Supplementary Note: Sequence changes in a minibinder directed at a Macrococcus N-acetyltransferase

The target is an N-acetyltransferase from Macrococcus, possibly one domain of the full protein.

Target sequence: MNIRKATINDIESIKLIYNQGIEDRIATLETDVKDNEYIKNWLFRRPEKYTTIVLHDAEEILGFATINPYSSRCAYSDVGEVSIYIDREYRGKGFGTIILLELVKIAKNNKFHKLVLFALEKNKAGNKLYEKIGFKHVGVFKEQGKIEGEYVDIVIKELLLD

Starting binder sequence: MSLAMKLYLLFSENKSKLSPKQEKAMLRGMQRVFNLDDDDVDELTEEELAFLAKNGFSFSPKDPEEAIERFLEQLENFFNQ

Computed backbone of the complex, before any changes:
């Protein structure tokens, strides 16, 4: 297994993994599956400092992680937002920890000052992973998200990058 | 900086000193030590286990923070020969 920067050739695999997260209601507030054009616009039409990486074994993509812009406000330009998605067959096996450690290294190298993330409170495995990496709990936005007609709490975590 | 991040950065800074097989074995060793409480962590091959054991790496104690700290010390010793 190895980690590398995502390329356009990874769009189909990234889409499939992302749509698993939507279907499983564990990693995103999205309720409708996405197509290749959505993935392309999200991950491949933005400044290079917002990097996407894939974890792969040979040609099989096991997961991806990305640094998103946190805000269009200039004052927040050194803050990145983290998203991480692991293929359903590979969750709970420690791959999330490895890919996120690499993403944090990339964020430091790209001169981000801070990373933030927003997670569903019910995603206990994800929340344990973030704490292991060093993310600190900031708080909970009560009932900020809405999934299938029900309001859900959003956990906020942050990591300062020296 | 977290112990997990310290361990990963040490590996990443020195991985060019490793053969591809050694790099994979160390990465899988780190994957295991980061997830010691997980019954579903992928098993290391006999070759990977033999390489790690021969070079002074272990997966105990059971406390996750202590295990990561021990693995970090072992990795420091391995690269600072």
């Amino acid at each position: 297994m190895n980690i590398r920067k995502a390329t356009i050739n990874d769009i189909e695999s990234i889409k499939l993994i992302y749509n698993q997260g939507i279907e499983d209601r564990i990693a995103t507030l999205e309720t409708d599956v996405k197509d290749n054009e959505y993935i392309k616009n999200w991950l491949f039409r933005r400044p290079e400092k917002y990097t996407t990486i894939v974890l792969h074994d040979a040609e099989e993509i096991l997961g991806f992680a990305t640094i998103n812009p946190y805000s269009s406000r200039c004052a927040y330009s050194d803050v990145g937002e983290v998203s991480i998605y692991i293929d359903r067959e590979y969750r709970g096996k420690g791959f999330g920890t490895i890919i996120l450690l690499e993403l944090v290294k990339i964020a430091k190298n790209n001169k981000f000052h801070k990373l933030v993330l927003f997670a569903l409170e019910k995603n206990k495995a994800g929340n344990k992973l973030y704490e292991k990496i060093g993310f600190k709990h900031v708080g909970v936005f009560k009932e900020q998200g809405k999934i299938e007609g029900e309001y859900v709490d959003i956990v906020i975590k942050e990591l300062l990058l020296d | 900086m977290s112990l997990a991040m310290k361990l990963y950065l040490l590996f990443s800074e020195n991985k060019s000193k490793l053969s591809p097989k050694q790099e994979k074995a160390m990465l899988r060793g780190m994957q295991r030590v980061f997830n010691l409480d997980d019954d579903d962590v992928d098993e290391l091959t006999e070759e990977e286990l033999a390489f790690l054991a021969k070079n002074g790496f272990s997966f105990s104690p059971k406390d996750p923070e202590e295990a990561i700290e021990r693995f970090l010390e072992q990795l420091e010793n391995f690269f600072n020969q």

Both the structures and the effects described here are outputs of a prediction model; binding has not been measured.

The first mutant is Y8V + R28E. In the starting design, which serves as the first baseline, binder Y8 on helix 1 packs against target L101 and E102 and hydrogen-bonds to E102, while R28 on helix 2 packs against target M1. If we introduce Y8V + R28E, what we expect to see is much looser binding than the baseline, which stays in place. The model no longer places either new side chain confidently, so no new contacts can be read. Valine cannot replace the tyrosine hydroxyl, which may contribute, but the two mutations are not separated.

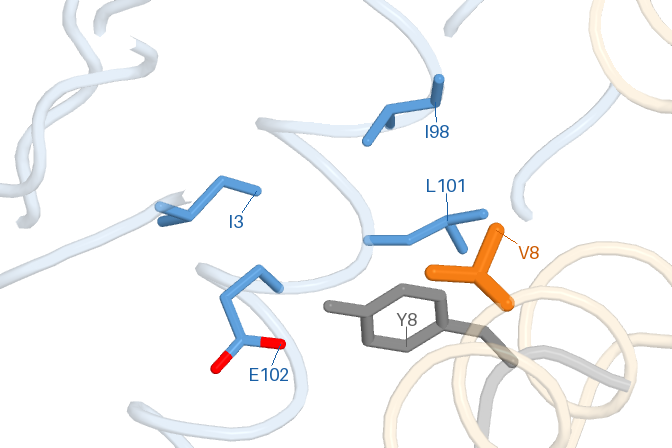
Close-up of Y8V with target residues I3, I98, L101 and E102; the old side chain is gray, the new one orange and the target blue. These views use one predicted model apiece and draw its polar contacts as dashes; the text counts only contacts that most of the models share.

The next mutant is Y8E + Q31R + D38E. Y8 makes the contacts just described. Q31, on helix 2, hydrogen-bonds to the backbone of target K93 and packs against G94, F95 and I98; D38, in the loop after helix 2, only grazes G92. If Y8E + Q31R + D38E is introduced into the binder, predicted binding to the target weakens greatly, and the baseline stands. Again there is no reliable placement to interpret. Charge offers a plausible reason: E8 would sit in the region of target E102, and R31 in that of target K93.

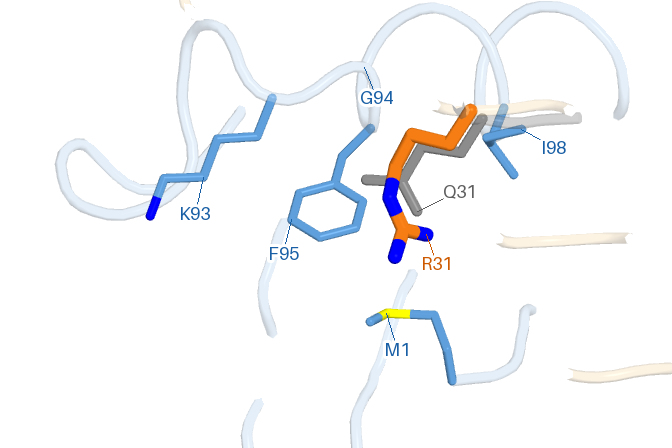
Close-up of Q31R with target residues M1, K93, G94, F95 and I98.

In K24Y + N35K, the original K24 on helix 2 has only slight contact with target M1, and N35, just beyond that helix, hydrogen-bonds to target K132. Carrying K24Y + N35K, the binder is predicted to attach to the target less firmly than the baseline, which is retained. Y24 now packs against M1, but K35 gives up the bond to K132 and lies against K93 and G94. Placing a lysine beside a target lysine is a likely cost. Q31 also loses its contact with I98.

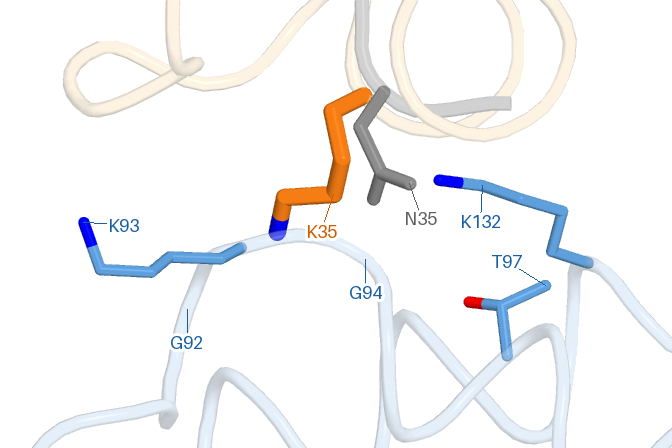
Close-up of N35K with target residues G92, K93, G94, T97 and K132.

The mutant L27I + R28V alters two neighbors on helix 2. L27 packs against target M1 and I98, and R28 against M1. If we introduce L27I + R28V, what we expect to see is looser binding, with no change of baseline. I27 keeps M1 but not I98, and V28 has no lasting contact. Binder M30 picks up I98, apparently without making good the loss. Valine's shorter side chain probably explains the missing contact at position 28.

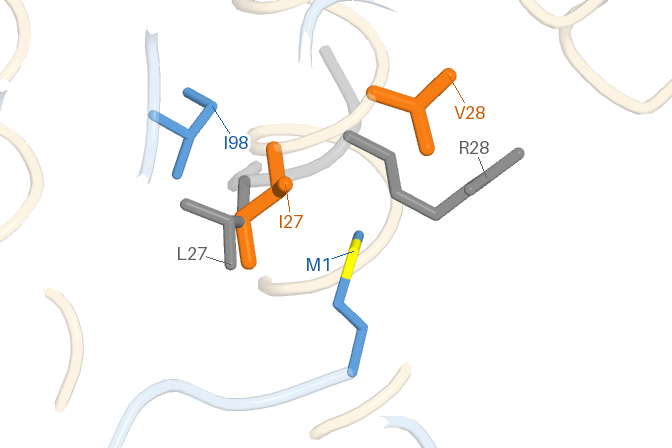
Close-up of L27I and R28V with target residues M1 and I98.

The mutant Y8W + K24I + R28M starts from Y8 on L101 and E102, K24 grazing target M1, and R28 packed against M1. If Y8W + K24I + R28M is introduced into the binder, predicted binding to the target weakens, and the baseline is kept. W8 actually gains contacts with I3 and I98 and keeps its hydrogen bond to E102. I24, however, touches nothing steadily, and M28 only skims M1. Binder S12 exchanges its hydrogen bond to target K105 for packing. Lost contact around M1 may outweigh the larger aromatic surface.

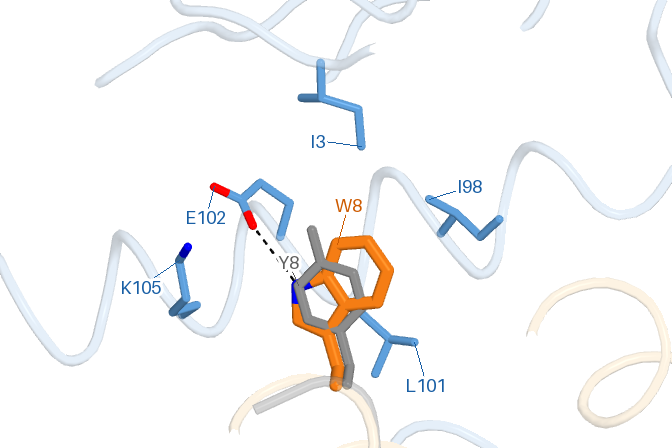
Close-up of Y8W with target residues I3, I98, L101, E102 and K105.

In Q31I + D40N, the original Q31 hydrogen-bonds to the K93 backbone and packs against G94, F95 and I98, and loop residue D40 lightly touches G92 and K93. Carrying Q31I + D40N, the binder is predicted to attach to the target more firmly, and this mutant becomes the baseline. I31 loses the hydrogen bond but keeps all three packing contacts; N40 touches the same residues as before. A nonpolar side chain plausibly suits F95 and I98 better than a polar amide, though D40N is not tested apart.

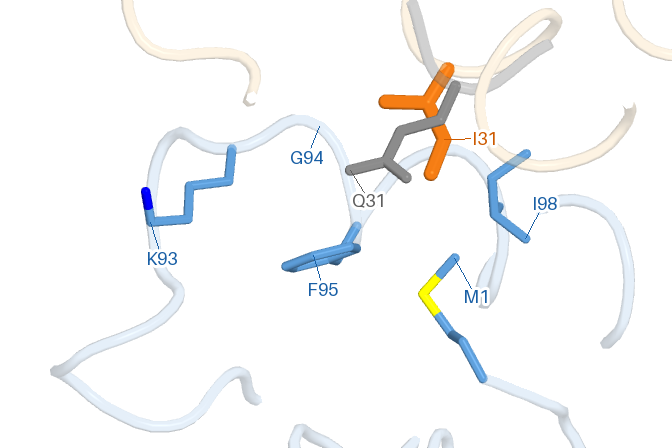
Close-up of Q31I with target residues M1, K93, G94, F95 and I98.

The mutant A4E + E23Q changes A4 on helix 1, which lightly touches target L101 and K132, and E23 on helix 2, which lightly touches N2. If we introduce A4E + E23Q, what we expect to see is tighter binding, and the baseline moves to this mutant. E4 packs against L101 and K132, and Q23 hydrogen-bonds to N2. Nearby, K24 now packs against M1 and forms a salt bridge with target D57, and V41 packs against K93, while S2 loses its hydrogen bond to the I133 backbone. A negative side chain near K132 is a reasonable electrostatic match.

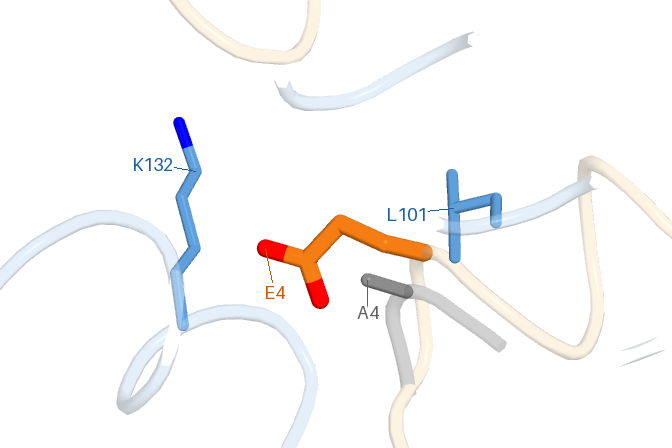
Close-up of A4E with target residues L101 and K132.

In E4D + L27I + M30H, the original E4 packs against L101 and K132, L27 against target M1, and M30, on helix 2, brushes I98. If E4D + L27I + M30H is introduced into the binder, predicted binding to the target weakens greatly, leaving the baseline as it was. D4 keeps only L101, while I27 and H30 both pack against I98. Binder F34, at the end of helix 2, gives up I98 and L101 and packs against K132. That loss of nonpolar contact is a likely factor, though no single mutation can be blamed.

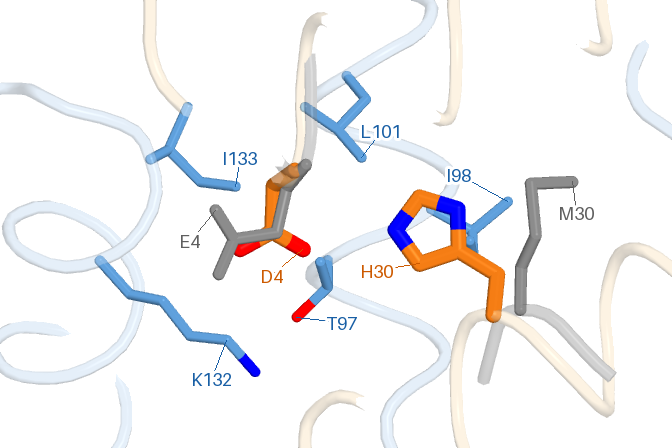
Close-up of E4D and M30H with target residues T97, I98, L101, K132 and I133.

The mutant E4D + S12E affects E4, packed against L101 and K132, and S12 on helix 1, hydrogen-bonded to K105. Carrying E4D + S12E, the binder is predicted to attach to the target less firmly, so the baseline does not change. Yet D4 keeps its packing and adds a salt bridge to K132, and E12 forms one with K105. E12 also lies close to target E102, and this like-charge pairing may offset the gains. Q23 loses its hydrogen bond to N2.

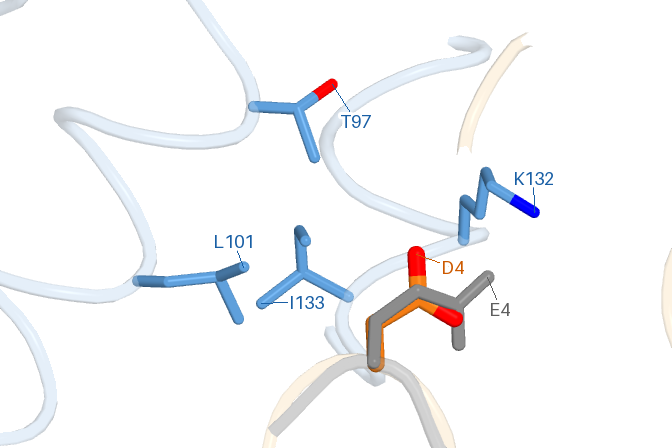
Close-up of E4D with target residues T97, L101, K132 and I133.

The mutant K15V + K24Y + F34W begins with K15 on helix 1 grazing N2 and I3, K24 packed against M1 and bridged to D57, and F34 packed against T97, I98 and L101 with its backbone hydrogen-bonded to K132. If we introduce K15V + K24Y + F34W, what we expect to see is much looser binding; the baseline holds. W34 reproduces every F34 contact, but V15 and Y24 have no steady ones. Tyrosine cannot form the charge pair with D57, a probable part of the loss.

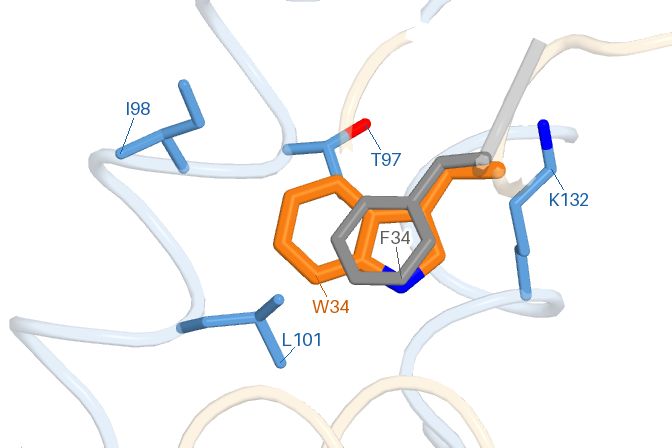
Close-up of F34W with target residues T97, I98, L101 and K132.

In M5F + Y8L, the original M5 on helix 1 packs against L101, V104 and K105, and Y8 packs against L101 and E102 with a hydrogen bond to E102. If M5F + Y8L is introduced into the binder, predicted binding to the target weakens greatly, and the baseline remains. F5 keeps its neighbors and reaches K108; L8 keeps its packing but not the hydrogen bond. Leucine has no polar group with which to satisfy E102, a likely contributor.

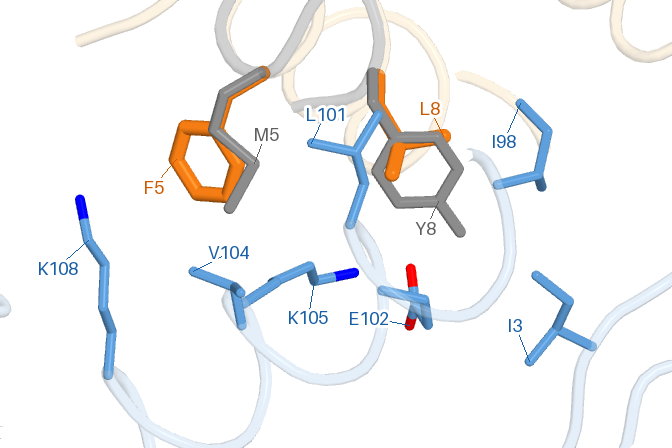
Close-up of M5F and Y8L with target residues I3, I98, L101, E102, V104, K105 and K108.

The mutant M5F + I31N pairs the same change at M5, which touches L101, V104 and K105, with one at I31, which packs against G94, F95 and I98. Carrying M5F + I31N, the binder is predicted to attach to the target less firmly, and the baseline is unchanged. F5 again adds K108. N31 hydrogen-bonds to the K93 backbone but loses F95, and K24 and R28 both lose target M1. Polar asparagine seems a poorer partner for this nonpolar patch.

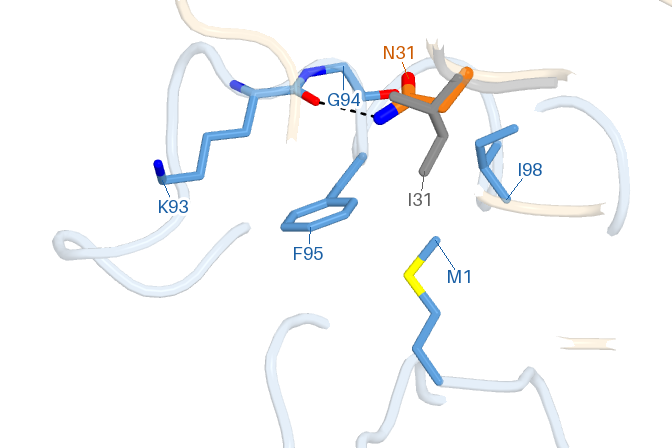
Close-up of I31N with target residues M1, K93, G94, F95 and I98.

The mutant Y8H + K15Q replaces Y8, in contact with L101 and E102, and K15, which grazes N2 and I3. If we introduce Y8H + K15Q, what we expect to see is steady binding, about equal to the baseline, which is not replaced. H8 keeps the packing and the hydrogen bond to E102 and adds one to the E102 backbone; Q15 hydrogen-bonds to N2. Histidine, like tyrosine, is both aromatic and able to hydrogen-bond, which may be why little changes.

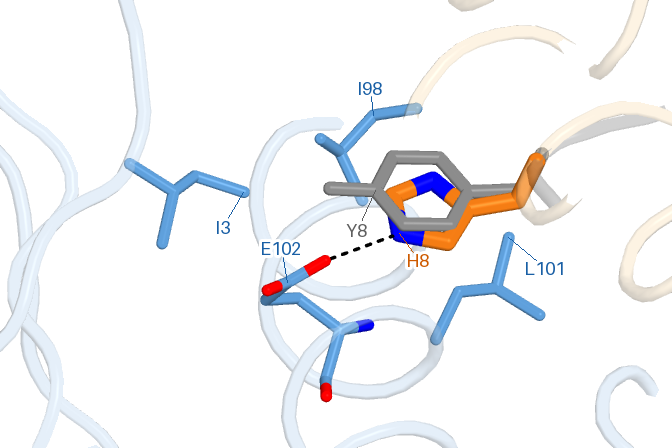
Close-up of Y8H with target residues I3, I98, L101 and E102.

In M1I + Q23H, the binder's own M1 lightly touches target K108, and Q23 hydrogen-bonds to N2. If M1I + Q23H is introduced into the binder, predicted binding to the target weakens, with the baseline retained. I1 makes no steady contact, and H23 packs against N2 without the hydrogen bond. K24 also loses both target M1 and its salt bridge to D57, while K15 comes close to K105, a like charge. The lost charge pair is a plausible cause.

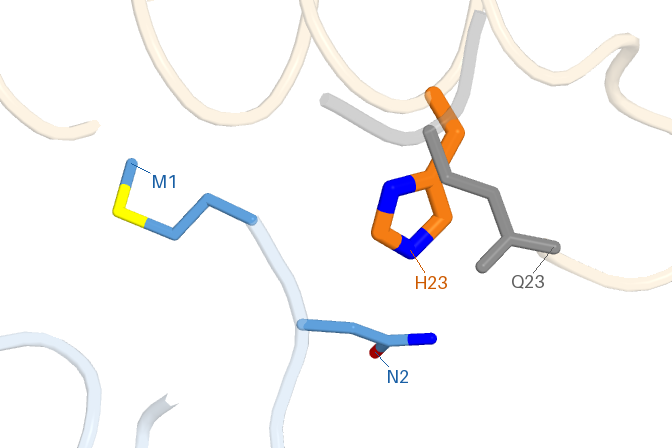
Close-up of Q23H with target residues M1 and N2.

The mutant K24A + F34I + N35Q removes K24, with its M1 packing and D57 salt bridge; F34, packed against T97, I98 and L101; and N35, hydrogen-bonded to K132. Carrying K24A + F34I + N35Q, the binder is predicted to attach to the target less firmly, and the baseline stays. A24 still packs against M1 but cannot bridge to D57. I34 keeps T97 and the backbone hydrogen bond, gains K132 packing, and loses I98 and L101. Q35 bonds to T97 instead. The smaller, non-aromatic side chain at position 34 probably covers less of the nonpolar surface.

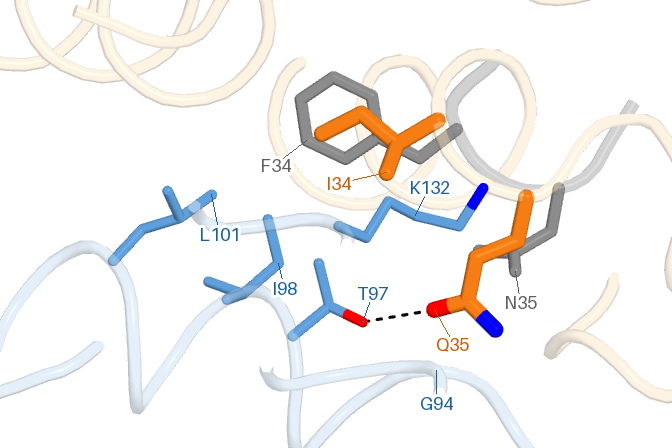
Close-up of F34I and N35Q with target residues G94, T97, I98, L101 and K132.

In F11Y + K15E + L52F, F11 on helix 1 and L52 on helix 3 have no steady target contact, and K15 grazes N2 and I3. If we introduce F11Y + K15E + L52F, what we expect to see is tighter binding, and the baseline passes to this mutant. E15 hydrogen-bonds to N2, Y11 lightly touches N2, and F52 still contacts nothing. Removing a positive charge from a region near target K105 may also help, but the contributions are not separated.

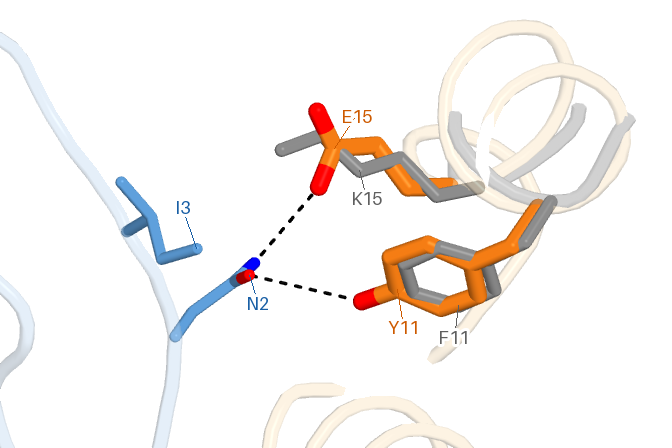
Close-up of K15E and F11Y with target residues N2 and I3.

The mutant Y11W + S12D changes Y11, which lightly touches N2, and S12, hydrogen-bonded to K105. If Y11W + S12D is introduced into the binder, predicted binding to the target weakens greatly, and the baseline is kept. W11 loses its contact. D12 packs against K105 and forms a salt bridge with it, but sits near target E102, where like charges may repel.

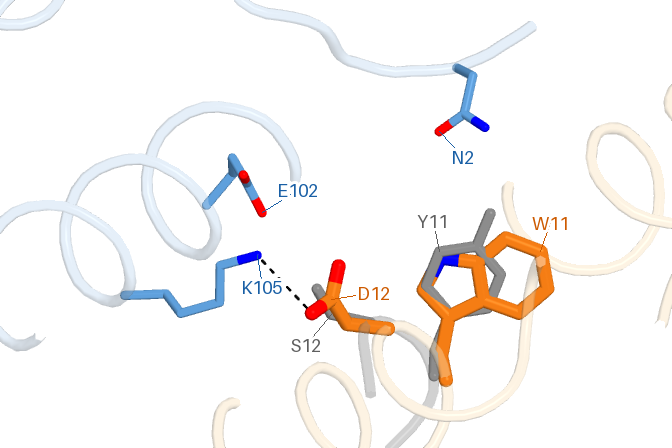
Close-up of S12D and Y11W with target residues N2, E102 and K105.

The best design overall is therefore the baseline carrying A4E + F11Y + K15E + E23Q + Q31I + D40N + L52F, predicted to bind far better than the starting design.

Final binder sequence: MSLEMKLYLLYSENESKLSPKQQKAMLRGMIRVFNLDDDNVDELTEEELAFFAKNGFSFSPKDPEEAIERFLEQLENFFNQ

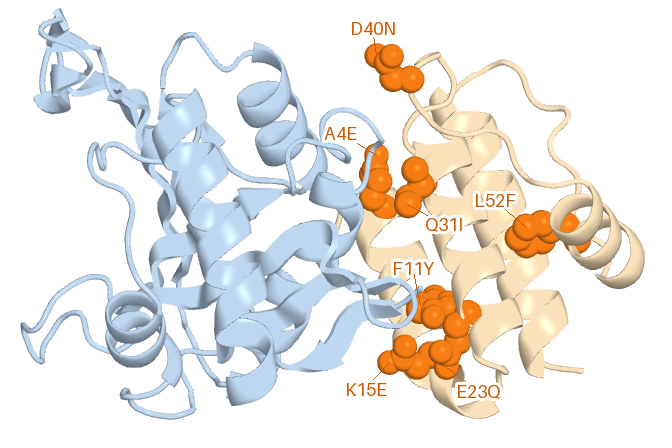
The whole final complex, with the target in pale blue, the binder in pale orange and the side chains that differ from the start as orange spheres.

Taken together, the predictions favor a binder that joins nonpolar packing to a few well-placed polar groups. On helix 1, position 8 calls for an aromatic side chain that can hydrogen-bond to E102: tyrosine serves, histidine looks equivalent, and the mutants with valine, glutamate or leucine fare much worse. Tryptophan keeps these contacts, but its mutant still weakens, for reasons not isolated. M5 covers L101 and V104, and phenylalanine there brings no visible benefit. Small, neutral S12 suits K105; acidic replacements reach the lysine but also approach E102. Glutamate is favored at position 4, near K132, over aspartate, and at position 15, beside N2.

On helix 2, Q23 meets N2, and K24 is best kept for D57 and M1. L27 and R28 also cover M1, and none of their replacements appears in an improved mutant. Position 31 favors a nonpolar side chain against F95 and I98, while F34 fills the patch formed by T97, I98 and L101. In the loop beyond, D42 offers K93 an opposite charge, though it is never varied. The patterns to avoid are added positive charge near K93, negative charge near E102, and polar groups against the nonpolar patch. Because every mutant combines mutations, these remain tendencies rather than isolated effects.